# Mutations in an antibody Fv against a bacterial gamma-butyrobetaine hydroxylase-like N-terminal domain-containing protein

Target sequence: MDHFPTKISANRTNRILTIEWDDGHVSQYPFGLLRAACPCASCRGGHEYMRSEPDEEVFEVNLPESPATRMKKLEAVGSYAITIEWEDGHHFGIFNWHYLRKLCPCEICRPSK

Starting Fv: VH: QITLKESGPTLVKPTQTLTLTCTVSGFDFTIFELNWIRQPPGKALEWLGVIVLPFLESYNAAFMSRLTITKDNSKNQVVLTMNNMDPVDTATYYCARSSGSRRDDYFDYWGQGTLVTVSS VL: DIQMTQSPSSLSASVGDRVTITCKASQDISNYLAWYQQKPGKAPKLLIYDASTRATGVPDRFSGSGYGTDFTFTISSLQPEDIATYFCQQYDNDYYTFGQGTKLEIK

All structures and binding effects described here came from computation rather than measurement.

## Heavy CDR-H2 and light CDR-L3

The first candidate carried heavy L53V (numbered sequentially along each chain), shortening a leucine that rested against target A76. With this mutation, predicted binding tightened, and the candidate became the incumbent. The valine only grazed A76, while heavy F55 gained contact with target S79, so the smaller residue may have let the loop settle closer.

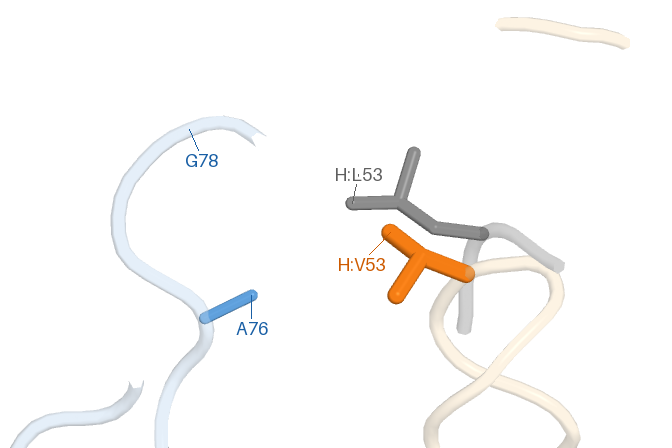
Heavy L53V beside target A76 and G78, with the old side chain gray, the new one orange and target residues blue. In every panel, a dashed line is a polar contact in that particular model; the description keeps to bonds found in a majority of the models.

Heavy E57Y was paired with light Y96L. The glutamate had formed a salt bridge with target K7 and a backbone hydrogen bond with target I8, whereas light Y96 had no consistent partner. When assessed, the candidate was predicted to underperform the incumbent badly. It had no reliable binding position, possibly because the salt bridge was gone.

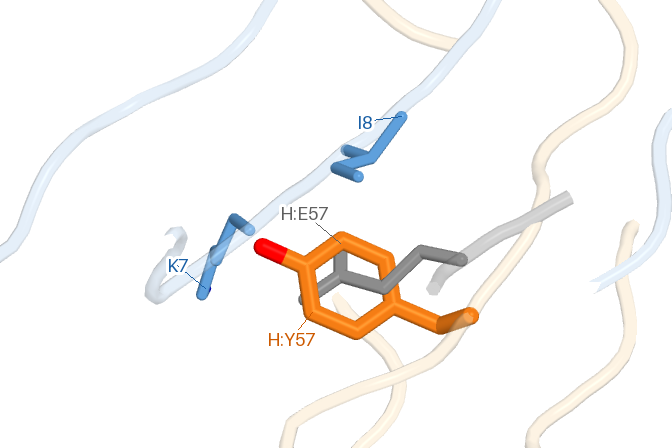
Heavy E57Y overlaid on the earlier pose, near target K7 and I8.

Heavy E57V changed the same partner of target K7, this time alone. Given valine there, the candidate was expected to fall far short of the incumbent. Its placement was uncertain, suggesting that the complex relied on glutamate's charge or reach.

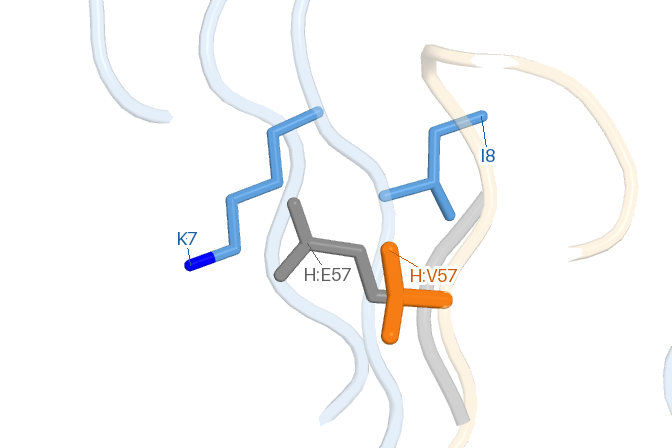
Heavy E57V with target K7 and I8.

Heavy L56S replaced a leucine nestled against target I8, L74 and E75. Introducing serine gave much looser predicted binding. No dependable complex emerged, probably because a small polar residue could not cover this largely nonpolar patch.

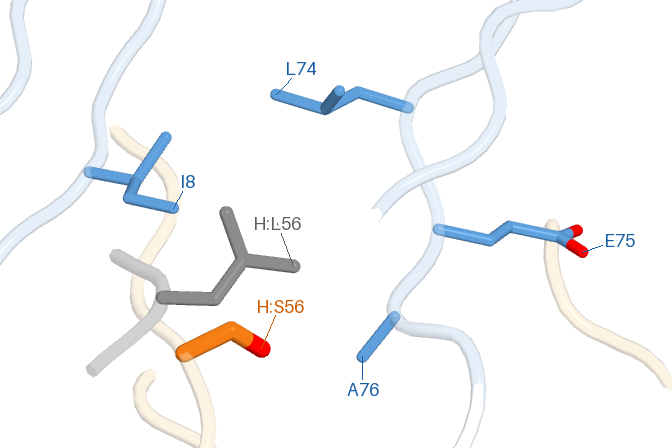
Heavy L56S superimposed on the earlier pose, among target I8, L74, E75 and A76.

Heavy F55R exchanged a phenylalanine that touched target P5, I8, A76, S79 and W97. In the prediction, this candidate performed far below the incumbent and could not be placed with confidence. Burying a charge among these mostly hydrophobic residues was likely costly.

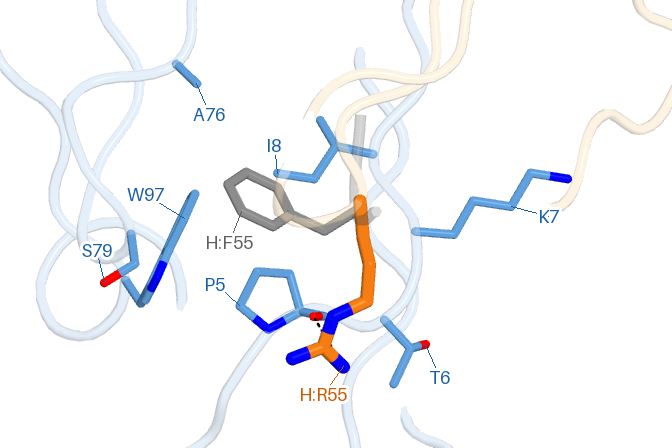
Heavy F55R near target P5, I8, A76, S79 and W97.

Heavy V53A and heavy L56I altered the valine grazing target A76 and the leucine against target I8, L74 and E75. Given both, binding was expected to fall short of the incumbent's. The alanine made no lasting contact, and the isoleucine met only A76. Heavy F55 also lost target A76 and S79, and light Q27 lost its hydrogen bond to target E87. Leucine's shape may have mattered, although the two mutations were not separated.

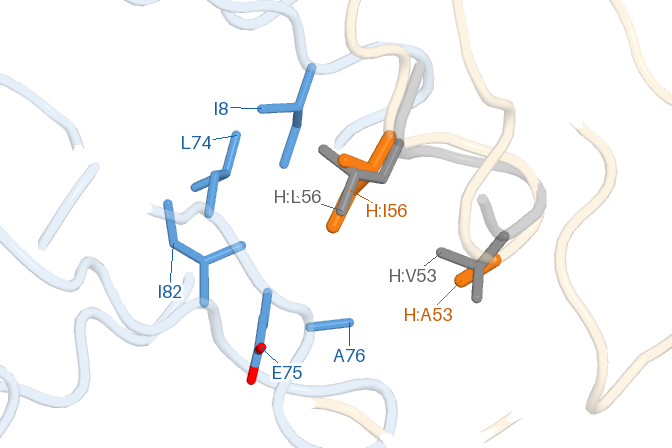
Heavy L56I and V53A with target I8, L74, E75, A76 and I82.

Light D92N neutralized an aspartate that bridged to target K72 near target E87, while light Y95R replaced a tyrosine brushing target R12. Introducing the pair loosened modelled binding greatly and left the complex poorly defined. Removing an acid and adding a base plausibly worked against these positively charged target residues.

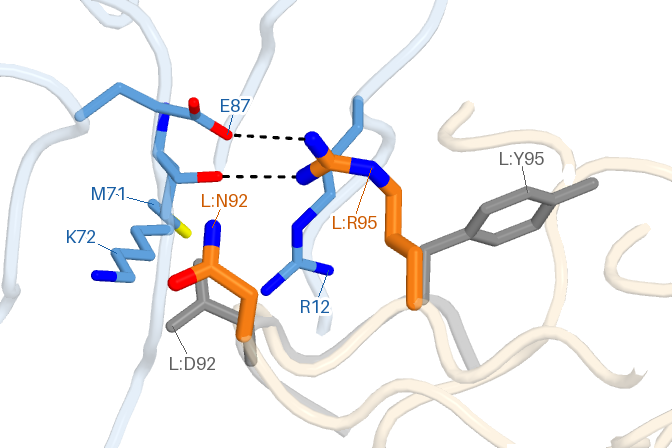
Light Y95R and D92N near target R12, K72 and E87.

## Heavy CDR-H2, heavy CDR-H3 and the light-chain loops

Heavy F55W enlarged the ring beside target I8 and W97, and heavy G100R replaced a glycine with no stable contact. On assessment, the candidate outperformed the incumbent in predicted binding, and both mutations were kept. The tryptophan lay against target T6, I8, A76, I82 and W97 and retained the backbone hydrogen bond to I8. The arginine found no regular partner, but heavy D105 and light D94 gained salt bridges to target K73. The larger ring may have filled the hydrophobic patch better, though either mutation could have contributed.

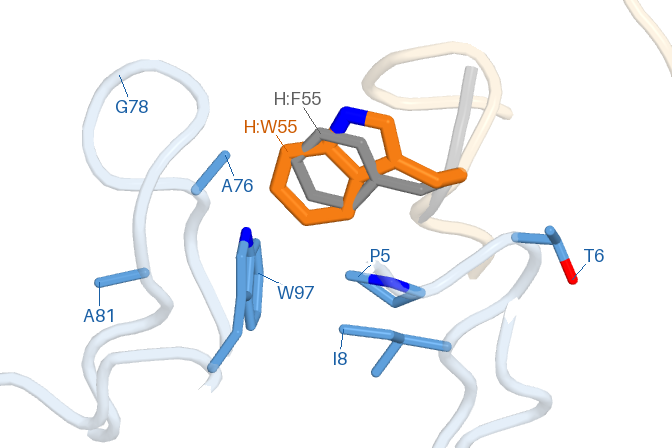
Heavy F55W among target T6, I8, A76 and W97.

Heavy E57Y was then combined with light N93I, changing the residues that contacted target K7 and K72, respectively. With these mutations, the candidate was expected to trail the incumbent by a wide margin. Its binding position was unresolved, consistent with a continued need for the glutamate.

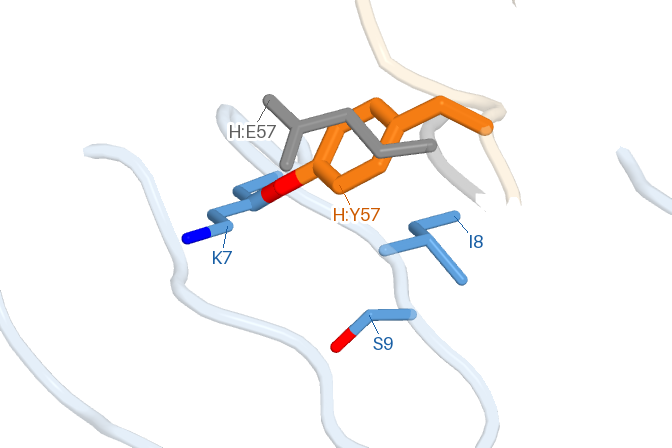
Heavy E57Y beside target K7, I8 and S9.

Heavy W55F restored the smaller ring against target I8 and W97, while heavy E57F removed the charge paired with target K7. Together they produced much weaker predicted binding and no trustworthy arrangement. Because earlier incumbents had accommodated heavy F55, losing the glutamate was the likelier cause.

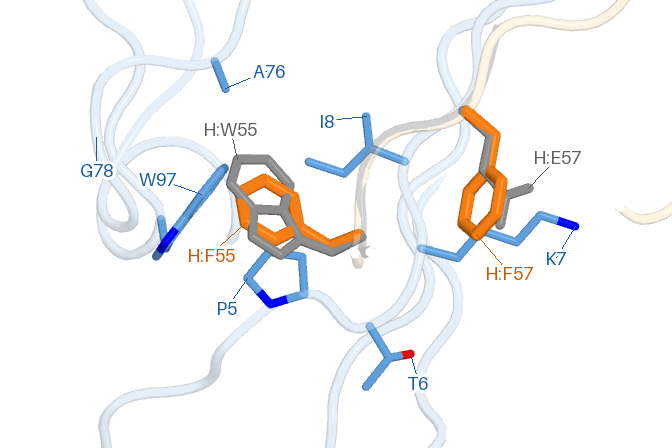
Heavy W55F and E57F with target K7, I8, A76 and W97.

Heavy R103W came with light Q27R. The heavy-chain arginine had leaned on target K73 and bridged to target E85, despite the positive charges of target K72 and K73; the glutamine had just reached target E87. The computed assessment put this candidate far behind the incumbent, without a clear binding position. The lost bridge or the added bulk may have been responsible, but neither mutation was tested alone.

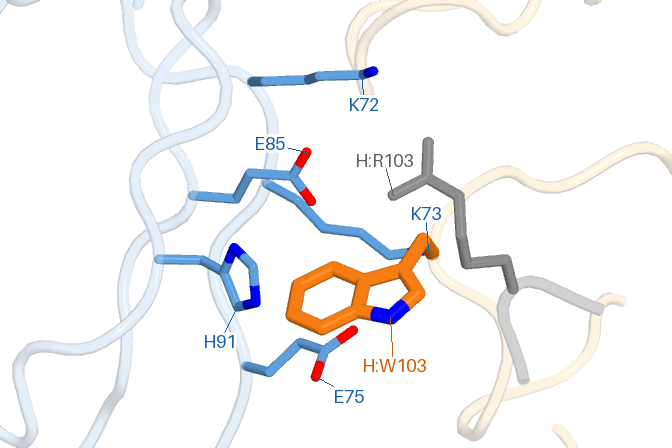
Heavy R103W near target K72, K73, E75 and E85.

Heavy V52I extended a valine with no persistent contact, and light Y95D replaced a tyrosine now resting on target R12. Given these mutations, the candidate was expected to surpass the incumbent, and it took its place. The isoleucine only brushed target L74, and the aspartate scarcely met R12. An acid near that arginine may have helped electrostatically, but the direct contacts did not explain the gain.

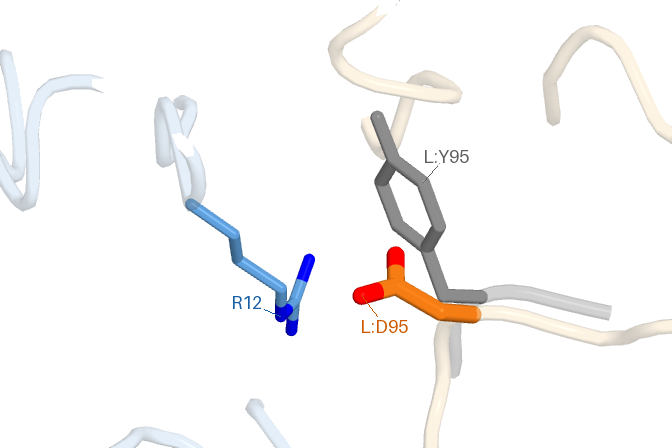
Light Y95D beside target R12.

## Heavy CDR-H3 and light CDR-L3

Heavy R100F was paired with light D95T. In the new incumbent, heavy R100 sat near target K73 and hydrogen-bonded to the backbone of target L74, while light D95 skimmed target R12. Introducing both made predicted binding far looser. The phenylalanine did not engage the target, and the threonine remained at the edge of R12. The loss of the hydrogen bond, the negative charge or both may explain the decline.

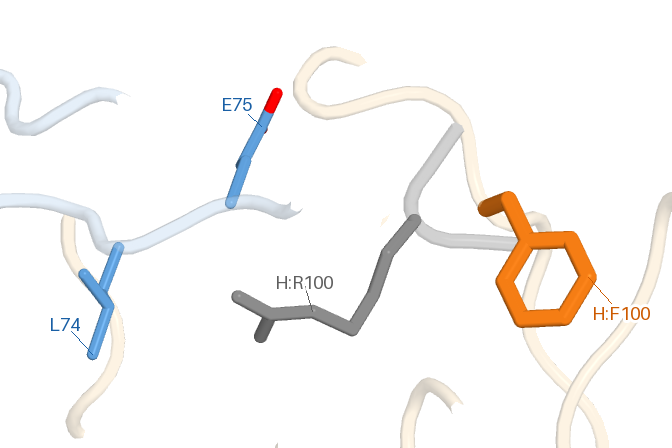
Heavy R100F with target L74 and E75.

Heavy R100F again removed the partner of target L74, now alongside light N93S, which shortened an asparagine lying against target K72. When assessed, this candidate underperformed the incumbent in modelled binding. The phenylalanine remained unengaged, the serine hardly reached K72, and light Q27 lost its hydrogen bond to target E87. Both results with heavy R100F suggested a role for the arginine without isolating it.

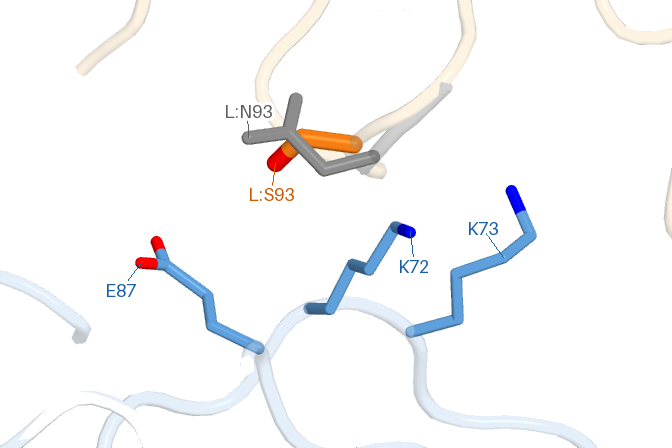
Light N93S near target K72, K73 and E87.

## The hydrophobic patch and its charged border

Heavy L56R replaced the leucine covering target I8, L74, E75 and A76, and light D95W replaced the aspartate near target R12. Given this pair, binding was expected to fall far below the incumbent's. No well-defined complex formed in the model. As with serine at heavy position 56, a polar residue probably suited the patch poorly, although the tryptophan may also have interfered.

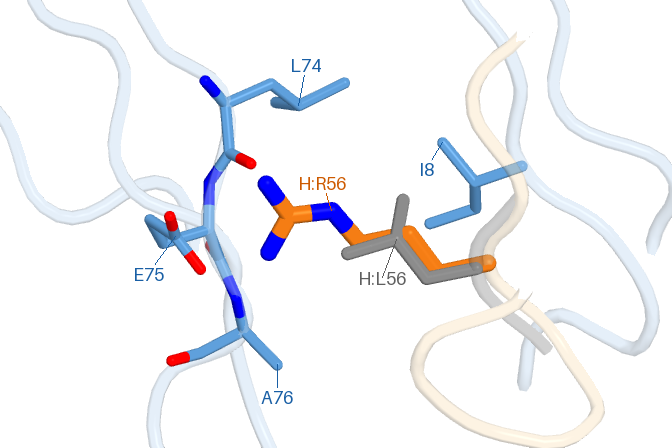
Heavy L56R overlaid on the earlier pose, with target I8, L74, E75 and A76.

Heavy W55Q removed the ring spanning target T6, I8, A76, I82 and W97, while light D92Y removed an acid paired with target K72. Their introduction sharply weakened predicted binding. The glutamine kept only the T6 contact and the backbone bond to I8, and the tyrosine lay against K72 without a salt bridge. Heavy V53 gained contact with A76, but light Q27 lost its bond to target E87. Backbone pairing apparently could not make up for the missing side-chain interactions.

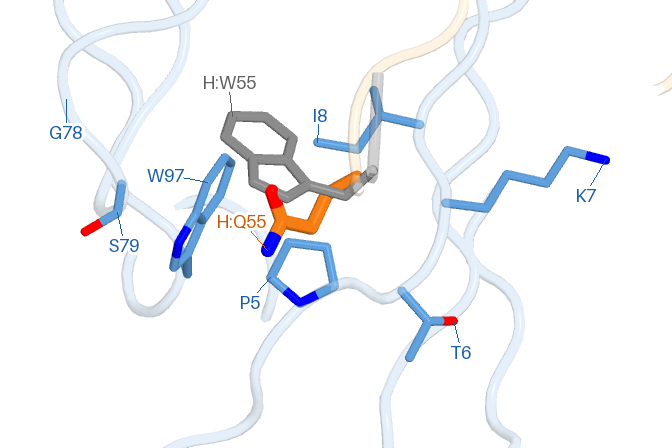
Heavy W55Q among target T6, I8, S79 and W97.

Light N93R and light Y96F changed the asparagine against target K72 and a tyrosine without sustained target contact. The candidate was predicted to perform much worse than the incumbent. The arginine bridged to target E87 but sat close to the like-charged K72, and the phenylalanine found no partner. Target R12 gained a salt bridge from light D95 and a backbone hydrogen bond from heavy Y59. However, light Q27 lost its bond to E87, and light D94 lost its bridge to target K73. Repulsion and these losses may have outweighed the new contacts.

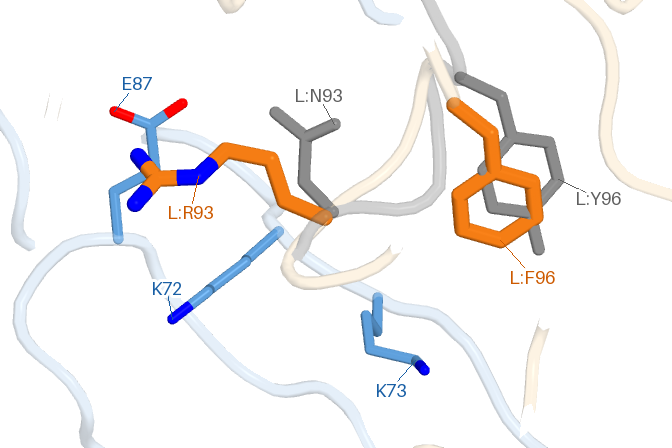
Light N93R and Y96F with target K72, K73 and E87.

Heavy R100Y and light D94R replaced residues that both hydrogen-bonded to the backbone of target L74. The aspartate had also bridged to target R12 and K73 and paired its backbone with that of target K72. Given these mutations, the candidate was expected to bind far less well than the incumbent. Its position could not be established, plausibly because the reversed charge faced R12 and K73.

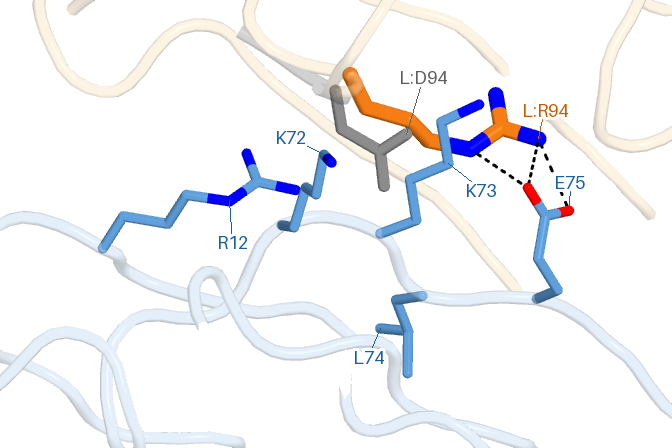
Light D94R near target R12, K72, K73 and L74.

## The whole interface

The best design carried heavy V52I, L53V, F55W and G100R together with light Y95D. It was predicted to bind far better than the starting Fv, with a confidently modelled interface.

Best Fv: VH: QITLKESGPTLVKPTQTLTLTCTVSGFDFTIFELNWIRQPPGKALEWLGVIIVPWLESYNAAFMSRLTITKDNSKNQVVLTMNNMDPVDTATYYCARSSRSRRDDYFDYWGQGTLVTVSS VL: DIQMTQSPSSLSASVGDRVTITCKASQDISNYLAWYQQKPGKAPKLLIYDASTRATGVPDRFSGSGYGTDFTFTISSLQPEDIATYFCQQYDNDDYTFGQGTKLEIK

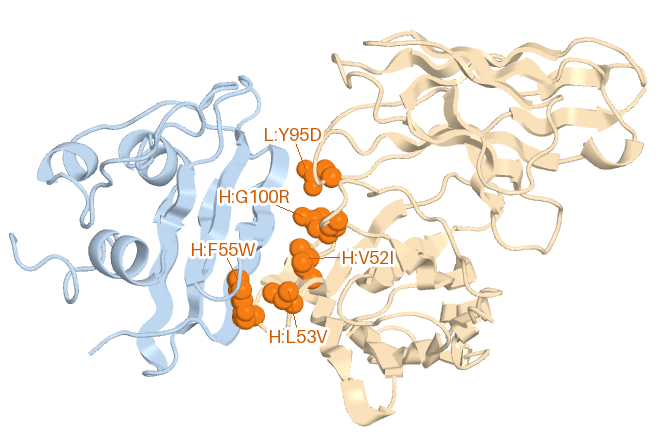
The whole final complex, with the target pale blue, the binder pale orange and side chains that differ from the start as orange spheres.

The predictions favored a large aromatic residue at heavy position 55, against target I8 and W97, and leucine at heavy 56, against target I8 and L74. They also favored glutamate at heavy 57 for target K7, and valine over leucine at heavy 53.

Along target R12, K72 and K73, the preferred design placed aspartates at light 92, light 94 and heavy 105, with asparagine at light 93. It also held arginines at heavy 100 and 103, isoleucine at heavy 52 and aspartate at light 95. These choices rested on modelled contacts or paired mutations, so their individual value remained less certain.

The predictions disfavored polar or charged residues on the hydrophobic patch and every tested replacement of heavy E57. Candidates that added arginine to light CDR-L3 also fared poorly, even when the arginine formed a new salt bridge.